Mutating a minibinder against the response regulatory protein Rrp-1

The target is the response regulatory protein Rrp-1 from an unclassified Marinomonas, possibly a single domain of it.

Target sequence: MKNNQKVLIIDDDKNSLQILGNFLRDEFEISCAQTGIQGIRKAELYQPDLILLDLLMPYMSGLDTLSQLKKISATKHIPILILYSDTYRKEAYLAIEKGAYDCIRKPFDYLVIETRVKNALNPPAKFNIEESKITIP

Starting binder sequence: SYEEEVEIYEEQLEFLENILDELDRKLDELLWSDSDDEELKEELEQAYIYAYNIYKSIKEDFIEFVEENQ

Computed backbone of the complex, before any changes:
């Protein structure tokens, strides 16, 4: 384990949690939650560096979970990647508008997930005009 | 007294945190087990939701109590 960054996976599906968690734990510290409410509490307790969030869950939807995570001062800055099936494309679009960092359509290649996770953990630097060294001759 | 009410809030919150921690442990145990006991999973999830809603309500009341007594 060369990377101590923490990833929380929120998904009600046991198989999805086991497979995705086992794949990612070679590089990341993994926590799992099976409901949105459990996920919110674990996000506050463990302070993950990134959250993978499934849209379709009982009791509390992924969109509601996202909305609450973005309202809570301790968790609102954590990047959230939405996992969705094509049937829920409109909800995935809404998630971006509500502050999700990215949406990843199922089914997915695990190398794609790993790349998207790494990208969200190390986002491109924002352009800063005053600190830029761009010169015009 | 102010100190006595703070202790009551803290005891209530600690009690609920311990319940939520135990429910987390049981849900995690079920997640990684070979068991596929959906009935137990639903019971644990409903207990979690119930305890969490009470915990959140008490925590909000405690924050308000502290702010009103500064």
């Amino acid at each position: 384990m060369k990377n101590n960054q923490k990833v929380l996976i929120i998904d009600d599906d046991k198989n999805s949690l086991q497979i995705l968690g086992n794949f990612l734990r070679d590089e990341f510290e993994i926590s799992c939650a099976q409901t949105g409410i459990q996920g919110i509490r674990k996000a506050e307790l463990y302070q993950p560096d990134l959250i993978l969030l499934d849209l379709l869950m009982p009791y509390m939807s992924g969109l509601d979970t996202l909305s609450q995570l973005k309202k809570i001062s301790a968790t609102k800055h954590i990047p959230i990647l939405i996992l969705y099936s094509d049937t829920y494309r409109k909800e995935a679009y809404l998630a971006i508008e509500k502050g999700a960092y990215d949406c990843i359509r199922k089914p997915f290649d695990y190398l794609v997930i790993e790349t998207r996770v790494k990208n969200a953990l190390n986002p491109p630097a924002k352009f800063n005009i005053e600190e830029s060294k761009i010169t015009i001759p | 007294s102010y100190e006595e009410e703070v202790e009551i809030y803290e005891e209530q919150l600690e009690f609920l945190e311990n319940i939520l921690d135990e429910l987390d442990r049981k849900l995690d145990e079920l997640l990684w087990s070979d068991s596929d006991d959906e009935e137990l999973k639903e019971e644990l999830e409903q207990a979690y939701i119930y305890a969490y809603n009470i915990y959140k309500s008490i925590k909000e009341d405690f924050i308000e109590f502290v702010e009103e007594n500064q």

All structures and effects on binding described here are computed predictions, not measurements.

1. Problem: Is the mutation E11S likely to make the binder stickier toward the target? Solution: Yes, likely stickier. Position 11, in the binder's first helix, has no steady contact with the target as glutamate or serine. Elsewhere, binder Glu45 loses its hydrogen bond to target Tyr59, so the contacts do not explain the gain. This variant becomes the baseline, the design on which further mutations are made.

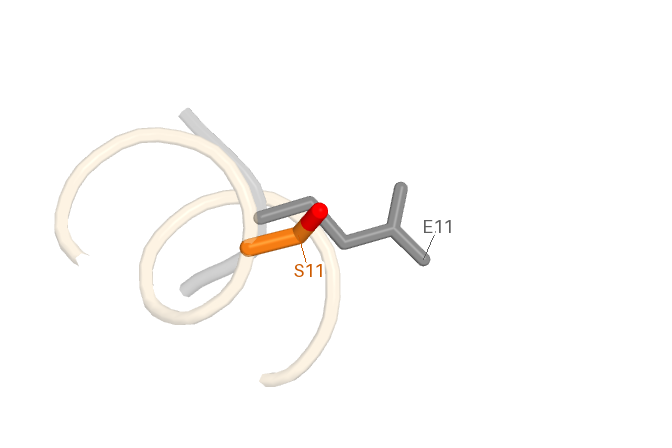
E11S, with no target residue near enough to draw; close-ups show the old side chain in gray, the new one in orange and target residues in blue. Dashes in these pictures mark polar contacts in a single prediction; the discussion ignores those that don't recur across predictions.

2. Problem: Relative to the baseline, would D24N/E42Y be expected to raise or lower binding? Solution: Lower it sharply, most likely. Binder Asp24 hydrogen-bonds to target Gln38, forms a salt bridge with Arg41 and rests against Lys42, while binder Glu42 only grazes target Tyr59. The variant cannot be placed reliably on the target. Removing a negative charge beside basic residues is a plausible cause, though the new tyrosine may contribute.

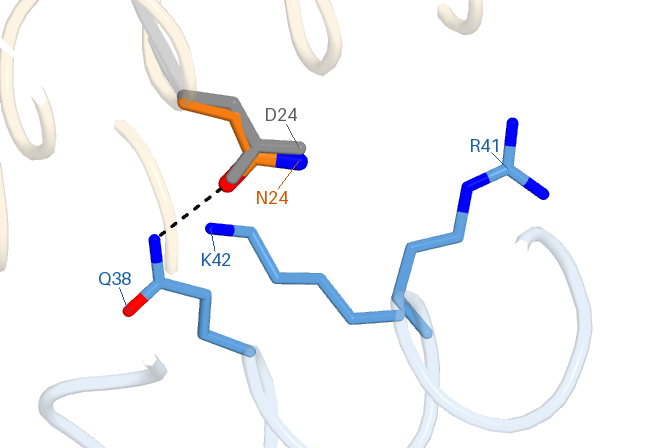
D24N beside target Gln38, Arg41 and Lys42.

3. Problem: Does D21Y/S33A/K41Q/K56L leave predicted binding intact? Solution: No, it impairs it. The binder loses the salt bridge from Asp21 to target Arg41 and the backbone hydrogen bond from Ser33 to target Lys14. Its Gln41 hydrogen-bonds to target Gln34, whereas Lys41 reaches the backbone of target Asp12, and Leu56 gives up a faint contact with target Gln68. The lost polar links probably matter, but no single mutation can be blamed.

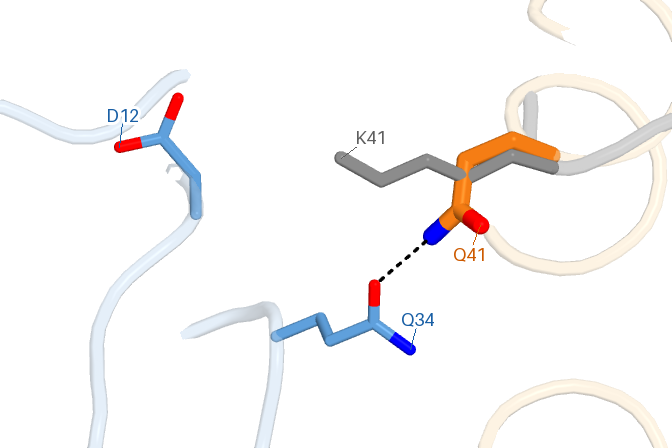
K41Q with target Asp12 and Gln34.

4. Problem: Is L27Y likely to make the binder stickier? Solution: No, likely far less sticky. Binder Leu27, in the first helix, hydrogen-bonds through its backbone to target Gln34, and with tyrosine no convincing complex emerges. Tyrosine has the same backbone, so the trouble may be a ring too bulky for this spot.

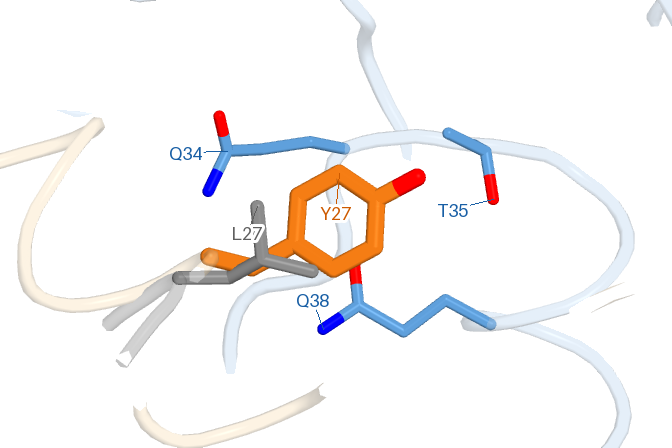
L27Y next to target Gln34, Thr35 and Gln38.

5. Problem: Would N53Y be expected to raise or lower binding relative to the baseline? Solution: Raise it, most likely. Asn53, in the binder's second helix, has no lasting contact with the target, whereas Tyr53 lies against target Ile37. That contact need not be the cause, since asparagine is a poor helix former and replacing it may help in itself. N53Y joins the baseline.

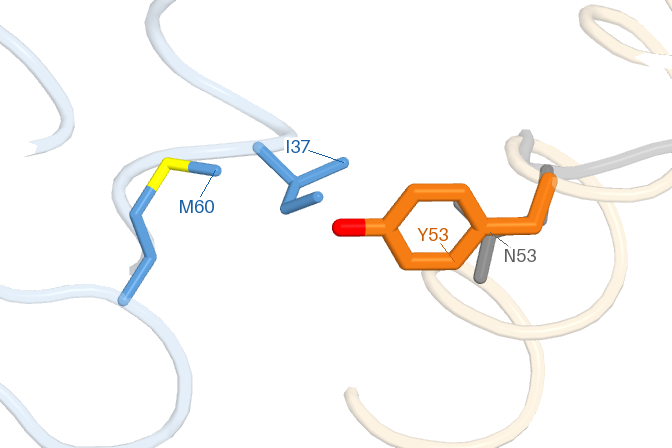
N53Y near target Ile37 and Met60.

6. Problem: Does K41N/Y53N leave binding intact? Solution: No, it is predicted to impair binding severely. Restoring binder Asn53 removes the contact with target Ile37, and the short Asn41 hydrogen-bonds to target Gln34 instead of the Asp12 backbone. The binder's Leu27 and Ser33 also lose their backbone hydrogen bonds, and its Glu45 leaves target Tyr59. New contacts from binder Trp32 to target Gly21 and binder Gln46 to Tyr59 apparently do not compensate.

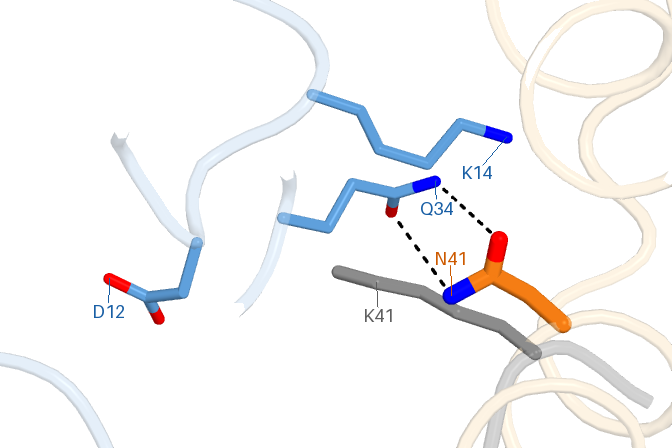
K41N with target Asp12, Lys14 and Gln34.

7. Problem: Is L20F/Q46M likely to make the binder stickier? Solution: No, likely much less sticky. Binder Phe20 still lies against target Arg41, and binder Met46 against target Tyr59. The only contact lost is between binder Trp32 and target Arg25, which hardly explains so large a drop.

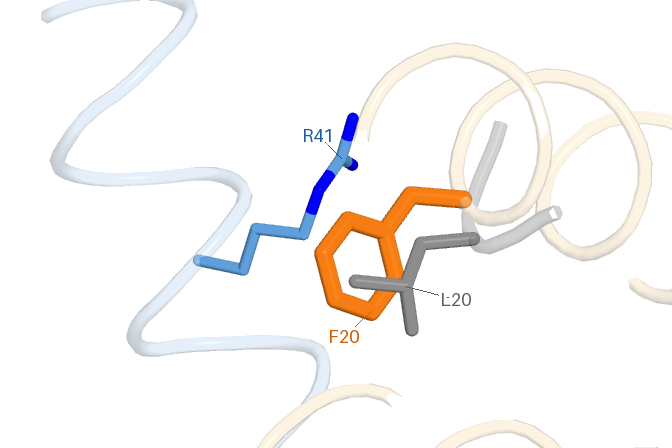
L20F beside target Arg41.

8. Problem: Relative to the baseline, would L20T be expected to raise or lower binding? Solution: Lower it greatly, most likely. Binder Thr20 meets target Arg41 as leucine does, so the contacts show no clear cause. Leucine may fit the nonpolar stem of the arginine better, and it favors a helix more than the smaller, beta-branched threonine.

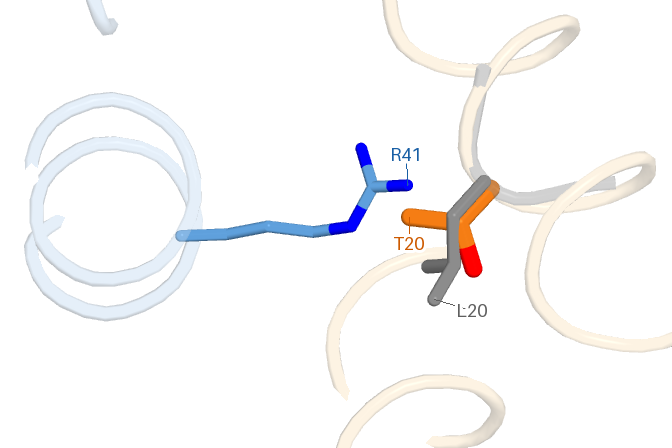
L20T beside target Arg41.

9. Problem: Does E17D/L27M/E45Q/Y48K leave predicted binding intact? Solution: No, it badly impairs it, and no dependable bound arrangement is found. In the baseline, binder Glu17 skims target Arg41, Leu27 bonds to target Gln34, Glu45 rests on target Thr35 and Tyr59, and Tyr48 covers target Ile37 and Gln38. Trading that ring for a positive charge near Arg41 looks costly, but its effect cannot be separated from the others.

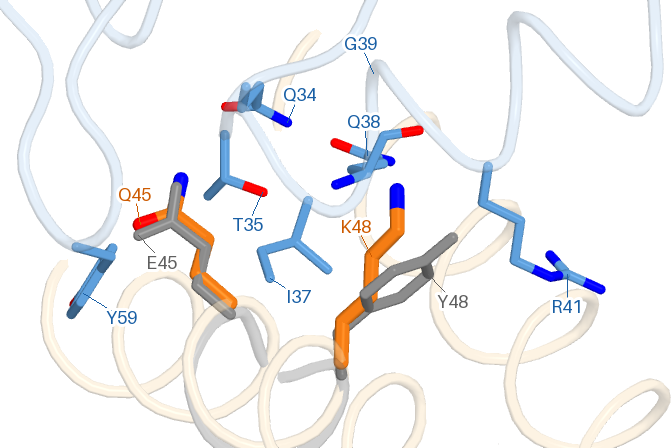
Y48K and E45Q, laid onto the earlier design's pose, with target residues including Thr35, Ile37, Gln38, Arg41 and Tyr59.

10. Problem: Is Y53F likely to make the binder stickier? Solution: No, likely unchanged. Binder Phe53 lacks both the hydroxyl and tyrosine's steady contact with target Ile37, suggesting that neither is essential. Either aromatic residue may simply suit this helix better than asparagine. The baseline keeps Tyr53.

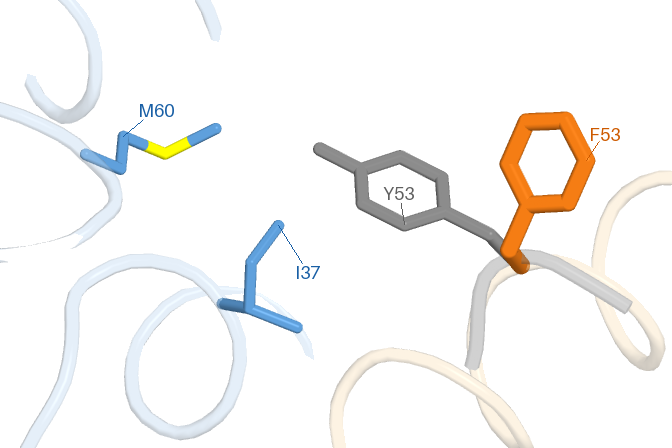
Y53F near target Ile37 and Met60.

11. Problem: Would L27M/S33I/E42L/E45R be expected to raise or lower binding? Solution: Lower it steeply, most likely. The variant has no trustworthy position on the target. The replaced binder residues make backbone hydrogen bonds to target Gln34 and Lys14 and touch target Thr35 and Tyr59. Removing acids while adding an arginine may suit this basic surface poorly, although the other changes could matter as much.

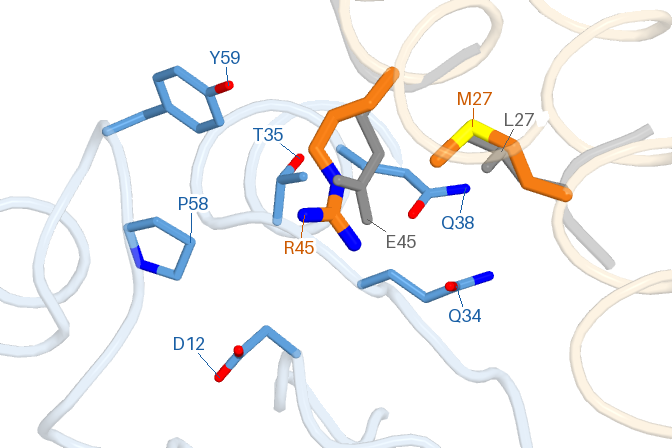
E45R and L27M with target Asp12, Gln34, Thr35, Gln38, Pro58 and Tyr59.

12. Problem: Does S35E leave predicted binding intact? Solution: Yes, essentially untouched. This binder loop position hydrogen-bonds to target Lys14 through its backbone with either side chain, which probably explains the tolerance. Ser35 stays in the baseline.

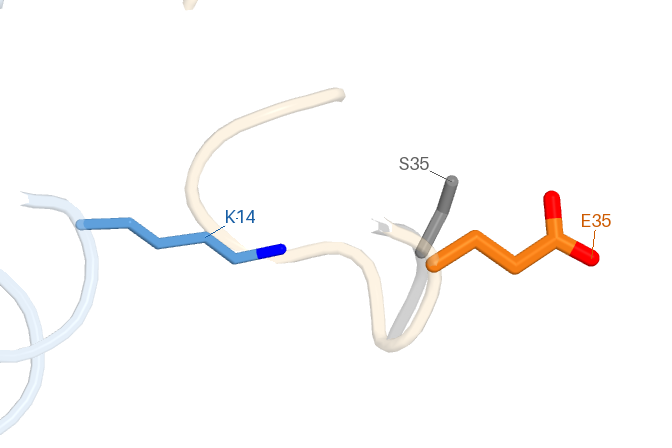
S35E beside target Lys14.

13. Problem: Is E22D/E45D likely to make the binder stickier? Solution: Yes, likely stickier. Both mutations shorten a side chain and keep its charge. Binder position 22 stays out of steady contact, and Asp45 still rests on target Thr35 and Tyr59. Binder Tyr48 gains a hydrogen bond to target Arg41, while binder Lys41 loses its bond to the target's Asp12 backbone. The shorter Asp45 may let the second helix settle differently, but neither mutation is tested alone. Both are carried forward.

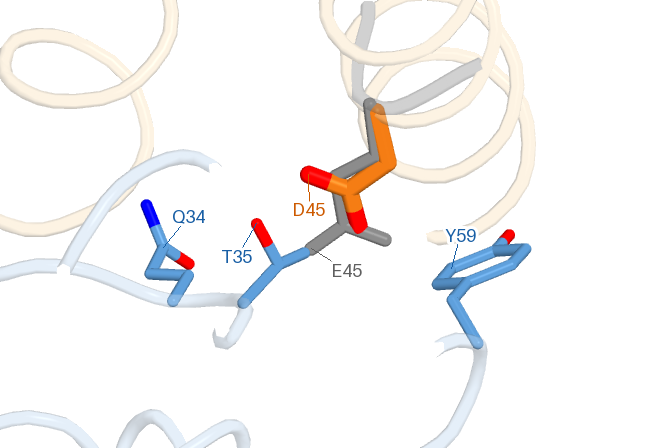
E45D with target Gln34, Thr35 and Tyr59.

14. Problem: Relative to the baseline, would D34E be expected to raise or lower binding? Solution: Neither; it would likely leave binding unchanged. Neither acid holds a steady contact with the target from this binder loop position, so a little extra length seems immaterial. The baseline retains Asp34.

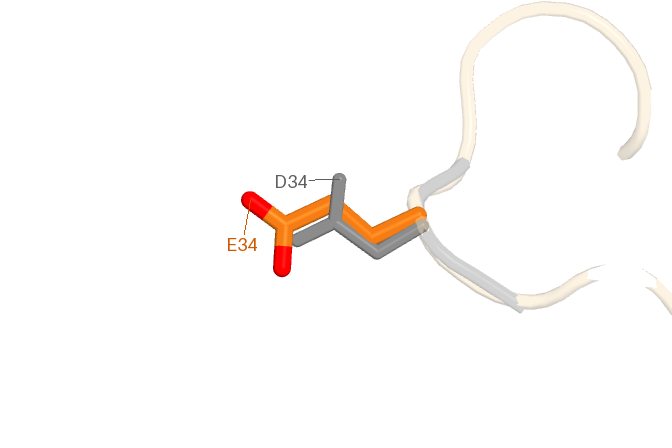
D34E, with no target residue near enough to draw.

15. Problem: Does S33Q leave binding intact? Solution: Yes, it is expected to stay about the same. Binder Gln33 preserves the backbone hydrogen bond to target Lys14, and binder Asp36 gains a salt bridge to that lysine. Such a pair may add little on a flexible loop where water competes for the charges. The mutation is not kept.

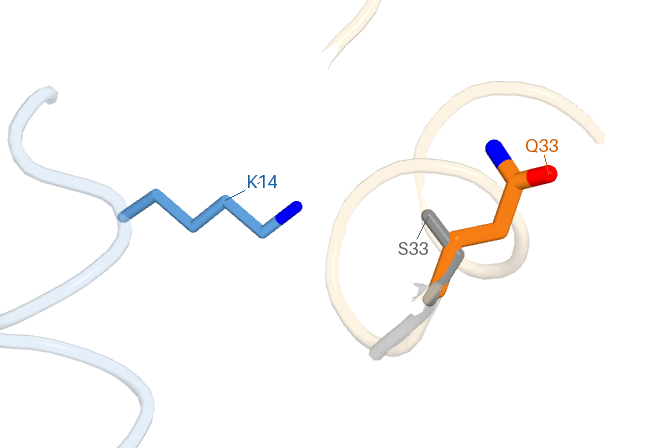
S33Q beside target Lys14.

16. Problem: Is L30D/L31H/E42M/Y48E likely to make the binder stickier? Solution: No, likely far less sticky. Binder Leu31 nestles among target Lys14, Leu17, Cys32 and Gln34 and bonds through its backbone to Gln18, but His31 keeps only Leu17 and Gln34. Binder Glu48 hydrogen-bonds to target Thr35 and the Gln38 backbone instead of Arg41. The binder's Trp32 parts from target Gln18, and its Tyr52 from Arg41. Gains include a salt bridge from binder Asp30 to Lys14 and contact between binder Met42 and target Tyr59, which apparently cannot replace the lost packing.

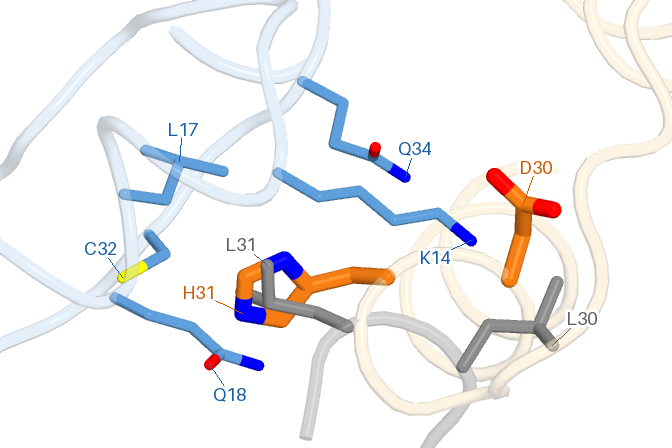
L31H and L30D among target Lys14, Leu17, Gln18, Cys32 and Gln34.

17. Problem: Would L30M/E42K/Q46I/Y50A be expected to raise or lower binding relative to the baseline? Solution: Raise it, most likely. Binder Met30 keeps the backbone hydrogen bond to target Lys14. The binder's Lys42 and Ile46 only brush target Tyr59, a looser contact than Gln46 makes, and position 50 remains off the interface. Meanwhile binder Tyr48 comes to lie against target Arg41, and binder Tyr52 gains a hydrogen bond to target Glu44. The benefit may therefore be indirect, with no one mutation earning the credit. All four enter the baseline.

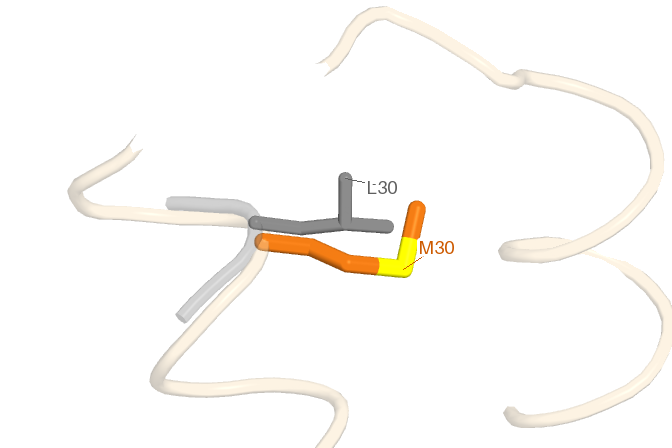
L30M, with no target residue near enough to draw.

18. Problem: Does D21W/D34W leave predicted binding intact? Solution: No, it impairs it heavily. Binder Trp21 reaches target Leu45 and Tyr46 but forfeits the salt bridge to Arg41. Binder Trp34 leans on target Asn15 and Gln18, where Asp34 only grazes Lys14, and the binder's Met30 and Ser33 lose their backbone bonds to that lysine. The added bulk seems a poor trade for these polar links.

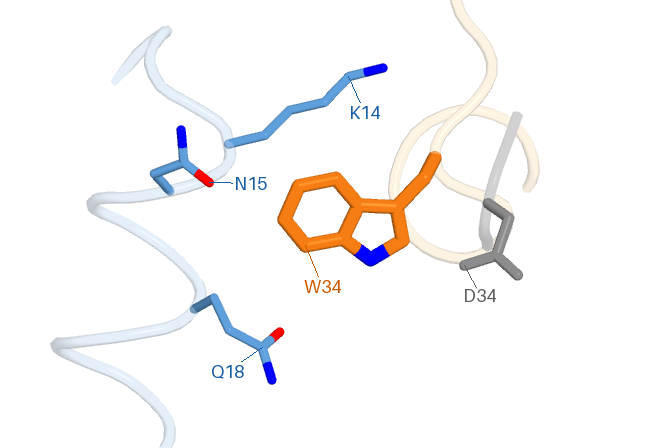
D34W with target Lys14, Asn15 and Gln18.

The best design overall is variant 17, which carries E11S/E22D/L30M/E42K/E45D/Q46I/Y50A/N53Y. It is predicted to bind far better than the start, with a confidently modelled interface.

Final binder sequence: SYEEEVEIYESQLEFLENILDDLDRKLDEMLWSDSDDEELKKELDIAYIAAYYIYKSIKEDFIEFVEENQ

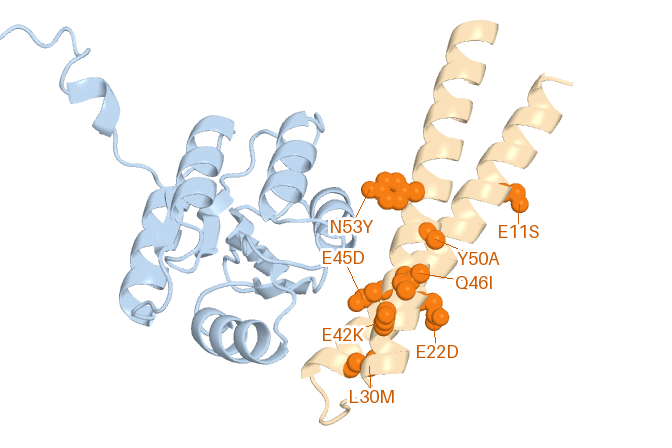
The whole final complex, with the target in pale blue, the binder in pale orange and side chains that differ from the start as orange spheres.

The predictions favor a binder whose first helix presents acids to the target's basic patch, with Asp21 and Asp24 facing target Arg41 and Asp28 facing target Lys42. They favor leucine at binder positions 20 and 27, where single replacements are very costly, and apparently at 31, against target Leu17 and Cys32. Binder positions 30, 33 and 35 hold target Lys14 through the backbone and accept some side-chain variety.

On the second helix, the predictions favor aromatic and nonpolar residues, with Tyr48, Ile49 and Tyr52 around target Ile37 and those tyrosines also covering Arg41. They prefer tyrosine or phenylalanine to asparagine at binder position 53, and the best design has a short acid at 45, beside target Thr35 and Tyr59.

The changes to avoid are threonine at binder position 20 and tyrosine at 27. On the less certain evidence of combined mutations, the predictions also disfavor removing the acids at 21, 24 or 45, replacing Leu31 or Lys41, putting a charge at 48, and crowding the loop that holds target Lys14.